Side-chain replacements in a nanobody against an Activator of Hsp90 ATPase homolog 1-like protein

The target is an Activator of Hsp90 ATPase homolog 1-like protein from Bacteroidota: MADIKKKVIVDTDSEKTFRVFLQDLGNWWPKAYTWSQDQLVALKVNPIVNGFFTEIGPYGFQSDWGRITKIDDNSITFYWQIGPSRAPEPNPERASEVEISFNNENGYTKILLEHRNFSKHGTEGDTYEEMMASSEGWDYILATFVEYLLTKAP

The starting nanobody, numbered sequentially along its chain, is: QVQLVESGGGLVQAGGSLRLACIASGRTFSDLNMAWFRQAPGKEREFVAAILASGGFTYYGESVKGRFTISRDNAKNTVYLQMNRLKPEDTAVYFCAASDIDDFSFSFRGRYKFWGQGTQVTVSS

Modelled complex:
């Protein structure tokens, strides 16, 4: 059972980096990696335990990406409730888990991402993990965040 | 060990163009992530552009996006920075940098182990 582990280091301090990650989610997350795509209205995070990541799209569309299971001043853990077919997964027992931490390192931020428990998505879990681990998965998503962060003042 | 030598700097009028080159030696160039950074007087070294070893993906600092183009020629062990529509604010020493770590920390100057001596670019108004 393979877990995905990604590391990115940025010059921005950890409090700002984490804040931008969550508060600007709808500005930086790749629209092609959403159900709403070019018609995306918003991505919202309620940053508390049992809060949700929520996609808001056209014509009243709303769907949750997952429920937050842990959050503190430098990290967030949530269920990934999007199945291999890209359908919403309302049952958290069939969801994988993402943990992202923003660690201060001498004025820089080390972002650590771990995505685990892909077997809970069922028989397509290994293929799903391979796609998310690839250059088209979390690598691409994190690169768009780093690129977005360059638009913010130092 | 990698040695990087920049060239192509100089004085240019605002609105003009320059092409910087950086020749790498001492290691397989095709394995290296390459970047350009710049430093204006009294300021910290600033990310300009990067081109990754695998995939050829390119990334740009906000102030240069749409005006600068990074490219590489693996046969010549050279990375280029084409700088168009230059502004006085682009005046700086431009540094070539290389990393043998293939990740998405492309804007972090501490990721890059190998650095050139820099080439001065001066844009007059």
């Amino acid at each position: 059972m393979a877990d995905i582990k990604k590391k990115v280091i940025v010059d921005t301090d950890s409090e700002k980096t984490f804040r931008v990650f969550l508060q600007d989610l709808g500005n930086w997350w790749p629209k092609a990696y959403t159900w709403s795509q070019d018609q995306l209205v918003a991505l919202k995070v309620n940053p508390i335990v049992n809060g949700f990541f929520t996609e808001i799209g056209p014509y009243g569309f709303q769907s949750d990406w997952g429920r937050i299971t842990k959050i503190d001043d430098n990290s967030i853990t949530f269920y990934w409730q999007i199945g291999p077919s890209r359908a919403p997964e309302p049952n958290p027992e069939r969801a994988s888990e993402v943990e992202i931490s923003f660690n201060n390192e001498n004025g820089y931020t080390k972002i650590l991402l771990e995505h685990r428990n892909f077997s809970k998505h069922g028989t397509e879990g290994d293929t799903y993990e391979e796609m998310m681990a690839s250059s088209e998965g979390w690598d691409y998503i994190l690169a768009t965040f780093v690129e977005y962060l360059l638009t913010k003042a130092p | 060990q990698v040695q990087l030598v920049e060239s192509g700097g100089g004085l240019v009028q605002a609105g003009g163009s320059l092409r910087l080159a950086c020749i790498a030696s001492g290691r397989t160039f095709s394995d290296l992530n390459m970047a350009w950074f710049r430093q204006a007087p009294g300021k910290e070294r600033e990310f300009v552009a990067a081109i990754l070893a695998s995939g050829g993906f390119t990334y740009y600092g906000e102030s240069v996006k749409g005006r600068f183009t990074i490219s590489r020629d693996n046969a010549k062990n050279t990375v280029y920075l084409q700088m168009n529509r230059l502004k006085p604010e682009d005046t700086a020493v431009y540094f070539c940098a290389a990393s043998d770590i293939d990740d998405f920390s492309f804007s972090f100057r501490g990721r890059y182990k190998f650095w050139g001596q820099g080439t001065q670019v001066t844009v007059s108004s």

All structures and binding effects described here are computed predictions, and none has been measured.

The first mutant carries F57R in CDR2, with F104V and R111L in CDR3. The modelled interface improves greatly. The starting nanobody has no reliable placement on the target, but this one does. Binder Arg57 forms a salt bridge with target Glu136, hydrogen-bonds to the backbone of target Ser135 and rests against target Tyr140. Binder Val104 nestles among the target's Val8, Asp139, Leu142 and Ala143, a mostly nonpolar patch suited to a compact hydrocarbon side chain. Binder Leu111 makes no lasting contact. The replacements arrive together, so none takes the credit alone, and all three pass into the incumbent, the best design so far.

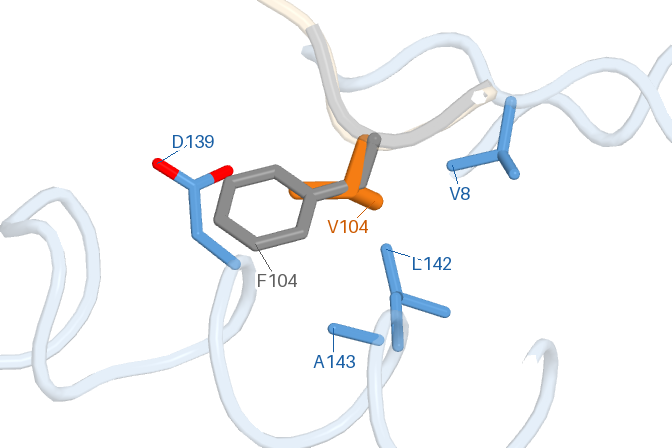
F104V is shown with target Val8, Asp139, Leu142 and Ala143, with the old side chain gray, the new one orange and target residues blue. Each close-up shows one of several predicted models, with close polar atoms joined by dashes; the description keeps to bonds found in a majority of the models.

Next come G55N in CDR2 and D102N in CDR3, and the modelled interface improves. Where Gly55 had no stable contact, binder Asn55 lies against target Ser135 and hydrogen-bonds to its backbone, while binder Arg57 gives up its own bond there. Binder position 102 has no steady partner before or after. Farther away, the backbone of framework Tyr60 gains a hydrogen bond to target Glu147. These rearranged bonds may account for the gain, though the two replacements cannot be judged separately. Both are kept.

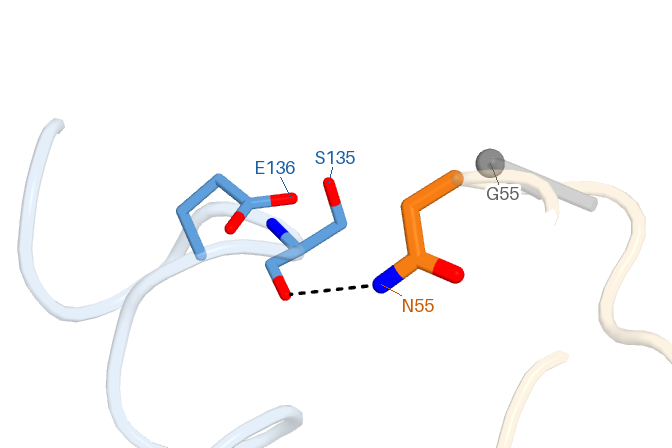
G55N is shown beside target Ser135 and Glu136.

L111R restores the starting residue in CDR3, and the modelled interface deteriorates sharply. The nanobody can no longer be placed with confidence. Binder Leu111 has no steady contact to lose, so the contacts do not explain this. Perhaps a positive charge here disturbs the shape of the loop. The result suggests that removing this arginine mattered in the first mutant, and the incumbent keeps leucine.

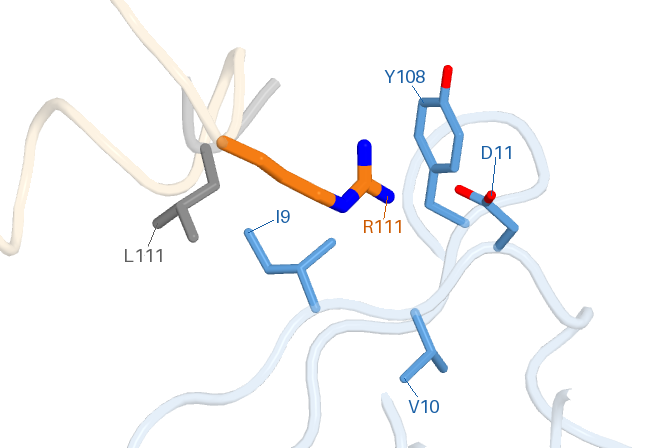
L111R is overlaid on the incumbent's pose near target Ile9, Val10, Asp11 and Tyr108.

With V104L and S107I, both in CDR3, the modelled interface deteriorates greatly, and no dependable arrangement emerges. In the incumbent, Val104 occupies the patch around target Val8 and Leu142, and Ser107 leans on target Leu150. Both replacements add nonpolar bulk, which matches those neighbours chemically but may need more room than they leave. Either could be responsible, and neither is kept.

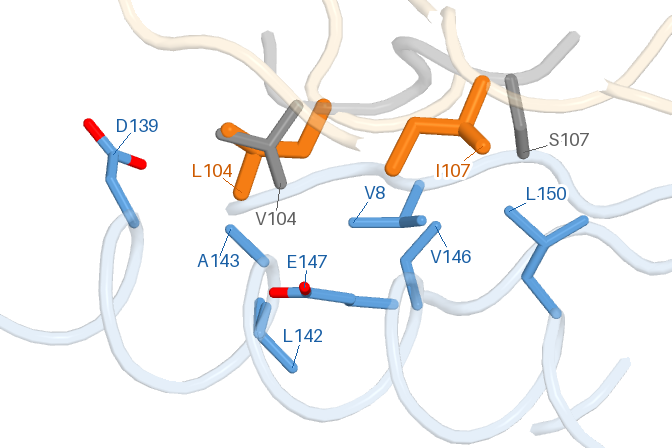
V104L and S107I are shown with target residues including Val8, Leu142, Ala143 and Leu150.

The CDR2 replacement R57H leaves the modelled interface essentially unchanged. Binder His57 makes a hydrogen bond to target Glu136 in place of arginine's salt bridge, and it still lies against target Tyr140. A full positive charge therefore seems dispensable when the side chain offers both a polar partner for the glutamate and a surface for the ring. The incumbent retains Arg57.

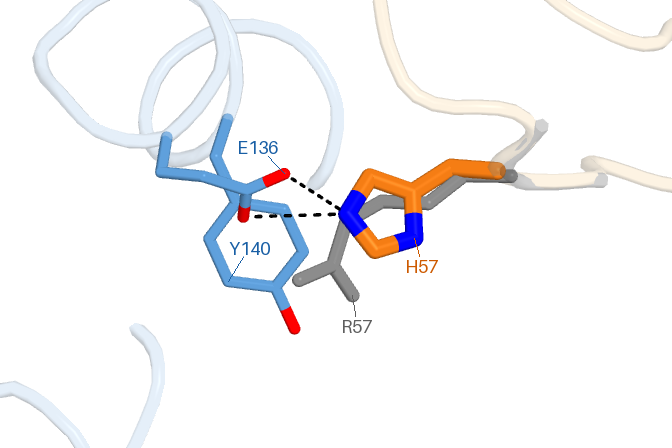
R57H is shown with target Glu136 and Tyr140.

When L111Y is made in CDR3, the modelled interface improves. Neither leucine nor tyrosine touches the target consistently, so the contacts offer no explanation. One inference is that this position supports the loop from within the nanobody, with an aromatic ring serving better than leucine and a charged arginine serving poorly. Tyr111 joins the incumbent.

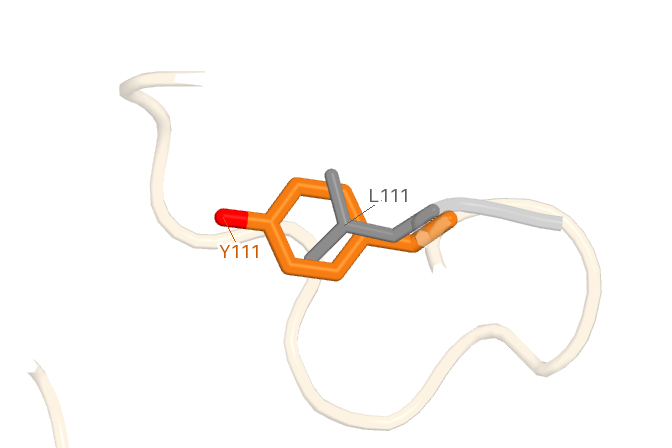
L111Y is shown with no target residue near enough to draw.

Pairing S54G in CDR2 with F108A in CDR3 makes the modelled interface deteriorate. Binder Ser54 only grazes target Ser135, and glycine loses even that. Binder Phe108 lies against target Ile9 and Tyr108, whereas alanine reaches only Ile9. The backbone hydrogen bond from binder Tyr60 to target Glu147 also disappears. Lost aromatic packing is a plausible cause, although glycine could also loosen CDR2. The incumbent stands.

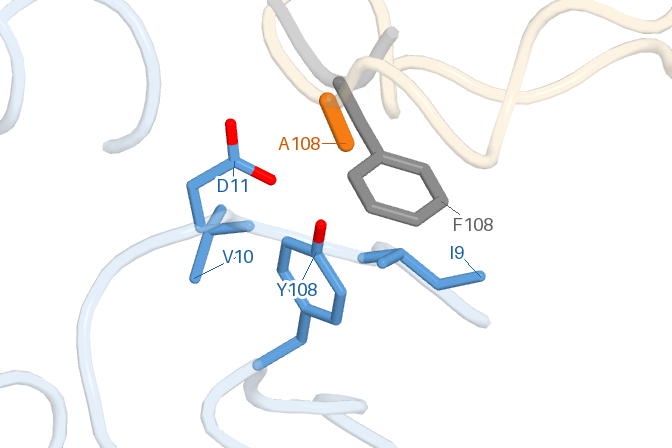
F108A is shown with target Ile9, Val10, Asp11 and Tyr108.

Another mutant combines D103L and S105L in CDR3. The modelled interface deteriorates severely, leaving no trustworthy pose. In the incumbent, Asp103 sits against target Lys7, while Ser105 touches target Ile9 and hydrogen-bonds to its backbone. A leucine side chain can neither complement lysine's charge nor make a hydrogen bond, so this target strand may need polar partners at these points. The pair does not reveal which change does the harm, and both are dropped.

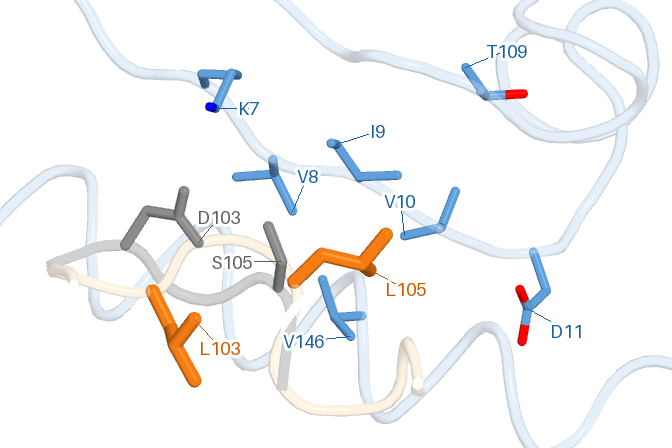
D103L and S105L are overlaid on the incumbent's pose near target residues including Lys7, Val8 and Ile9.

With S54Y in CDR2, the modelled interface holds about level. Binder Tyr54 reaches target Asp139, packing against it and forming a hydrogen bond, where serine merely brushed target Ser135. Meanwhile binder Tyr60 loses its backbone bond to target Glu147. The gain and loss may cancel, which is a reason to inspect the whole interface whenever a new bond appears. Ser54 stays.

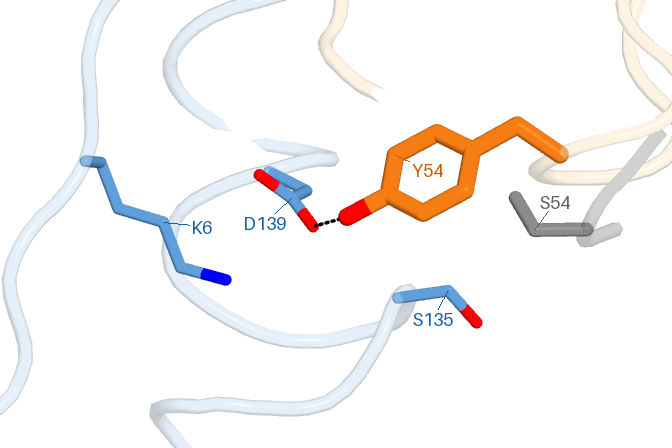
S54Y is shown with target Lys6, Ser135 and Asp139.

F106W, in CDR3, makes the modelled interface deteriorate greatly. Binder Phe106 lies on a target helix, across Ala143, Val146 and Glu147, and with tryptophan the nanobody finds no convincing placement. Both residues are aromatic, so this lone replacement points to shape: the larger double ring probably cannot fit where the phenyl ring does. The incumbent keeps Phe106.

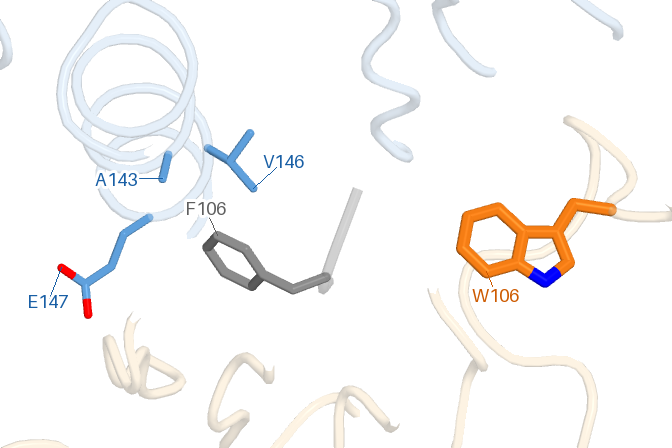
F106W is overlaid on the incumbent's pose beside target Ala143, Val146 and Glu147.

The next mutant joins S54Y and R57V in CDR2 with V104K in CDR3. The modelled interface deteriorates sharply, and the pose becomes uncertain. S54Y alone was roughly neutral, which directs suspicion to the other two. Valine cannot reproduce the salt bridge from binder Arg57 to target Glu136, and binder Lys104 would bring a long, charged chain against target Val8, Leu142 and Ala143, albeit with Asp139 nearby. Either could be costly, and none of the three is adopted.

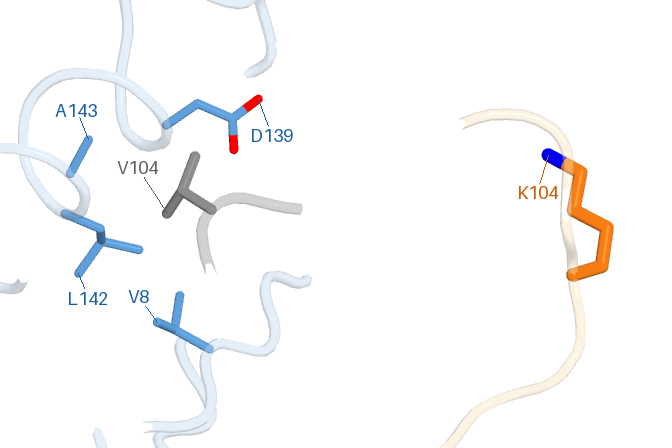
V104K is overlaid on the incumbent's pose among target Val8, Asp139, Leu142 and Ala143.

Under T58A in CDR2, together with S105W and F106V in CDR3, the modelled interface deteriorates severely. No reliable complex is predicted. Binder Thr58 only skims target Glu147, so it has little contact to lose. Tryptophan, however, replaces the small serine that bonds to the backbone of target Ile9, and valine removes the ring that covers target Ala143, Val146 and Glu147. Crowding at one site and a gap at the next are plausible but cannot be told apart. The incumbent is unchanged.

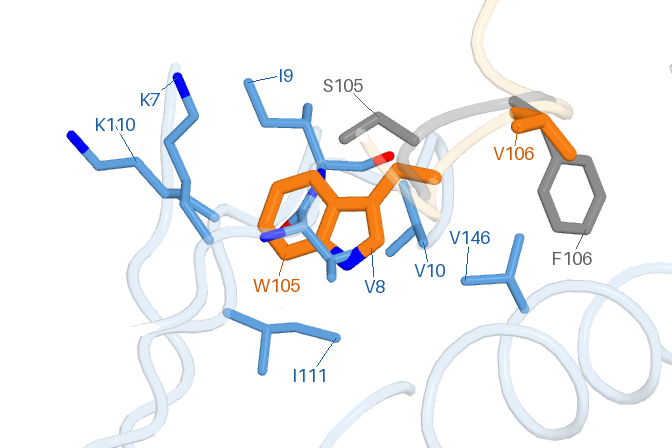
S105W and F106V are overlaid on the incumbent's pose near target residues including Lys7, Val8, Ile9 and Val146.

V104A is tried alone in CDR3, and the modelled interface deteriorates greatly. Alanine holds none of valine's contacts with target Val8, Asp139, Leu142 and Ala143, and the nanobody shifts. Binder Asp103 and Ser105 lose their packing against target Lys7 and Ile9, respectively, and a new hydrogen bond from binder Arg109 to target Tyr108 does not compensate. Valine's branched side chain appears to anchor its neighbours as well as itself, and it stays.

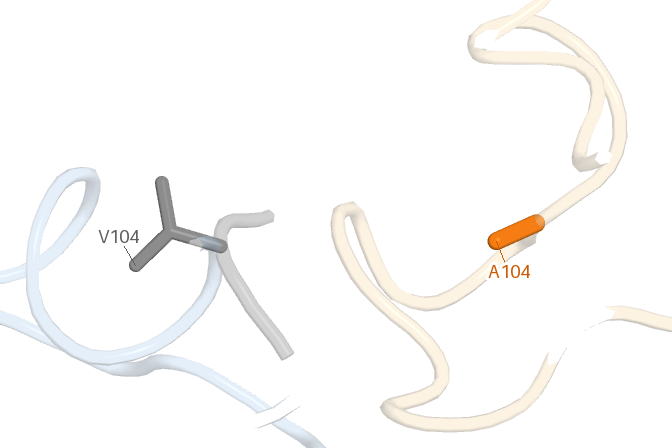
V104A is shown with the incumbent overlaid on the mutant's pose and no target residue near enough to draw.

N55K and R57W in CDR2 are combined with F106L in CDR3. The modelled interface deteriorates steeply, with no credible placement left. In the present incumbent, Asn55 only brushes target Ser135 and Glu136, so the other positions have more to lose. Tryptophan cannot keep binder Arg57's salt bridge with target Glu136, and leucine lacks the flat face that binder Phe106 presents to the target helix. The blame cannot be divided, and all three are discarded.

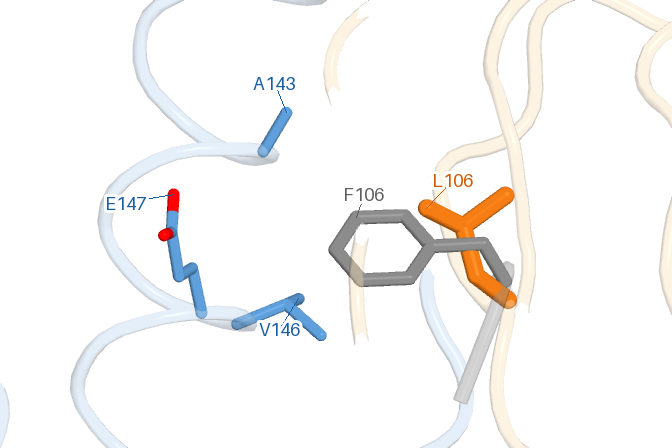
F106L is shown with target Ala143, Val146 and Glu147.

With D103L alone in CDR3, the modelled interface deteriorates greatly, and the nanobody has no well-defined pose. Binder Asp103 rests against target Lys7, and although no salt bridge is modelled, a negative charge beside that lysine may help, or the aspartate may shape the loop. This replacement is enough to account for the earlier result with D103L and S105L, leaving the effect of S105L unknown. Asp103 is retained.

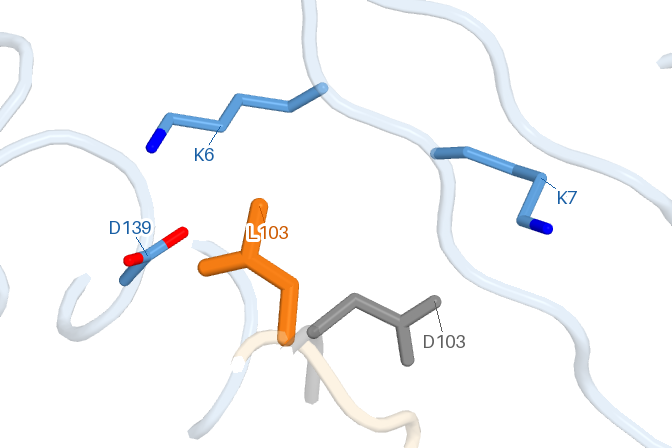
D103L is overlaid on the incumbent's pose near target Lys6, Lys7 and Asp139.

The best design overall carries G55N, F57R, D102N, F104V and R111Y, and its modelled interface is confident and greatly improved over the start: QVQLVESGGGLVQAGGSLRLACIASGRTFSDLNMAWFRQAPGKEREFVAAILASNGRTYYGESVKGRFTISRDNAKNTVYLQMNRLKPEDTAVYFCAASDINDVSFSFRGYYKFWGQGTQVTVSS

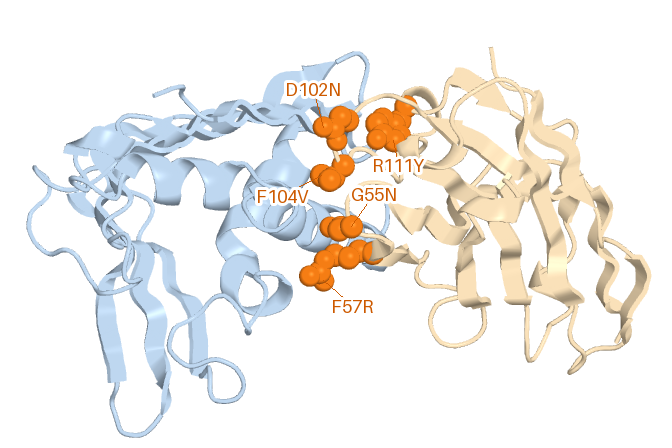
The whole final complex is shown with the target pale blue, the binder pale orange and side chains that differ from the start as orange spheres.

The predictions favor a binder whose CDR3 residues 103 to 108 fit closely between the target strand at Lys7 to Ile9 and the helix running from Asp139 to Leu150. They favor aspartate at 103 beside target Lys7, a compact valine at 104 in the mostly nonpolar patch, and phenylalanine at 106 on the helix, each supported by a single replacement. Small serines at 105 and 107 and an aromatic ring at 108 also look worth keeping, though these were changed only in combinations.

Around that core, the predictions favor arginine or histidine at binder position 57, bonding to target Glu136 while lying against Tyr140. Binder Tyr59, Tyr60 and Lys65 engage target Glu147 through packing, a backbone hydrogen bond and a salt bridge, respectively, while framework Phe47 and Glu62 meet target Leu150 and Thr151. At binder position 111, tyrosine fares best of the residues tried, despite having no steady contact. The clearest things to avoid are leucine at 103, alanine at 104, tryptophan at 106 and arginine at 111, and side chains larger than valine at 104 are suspect too.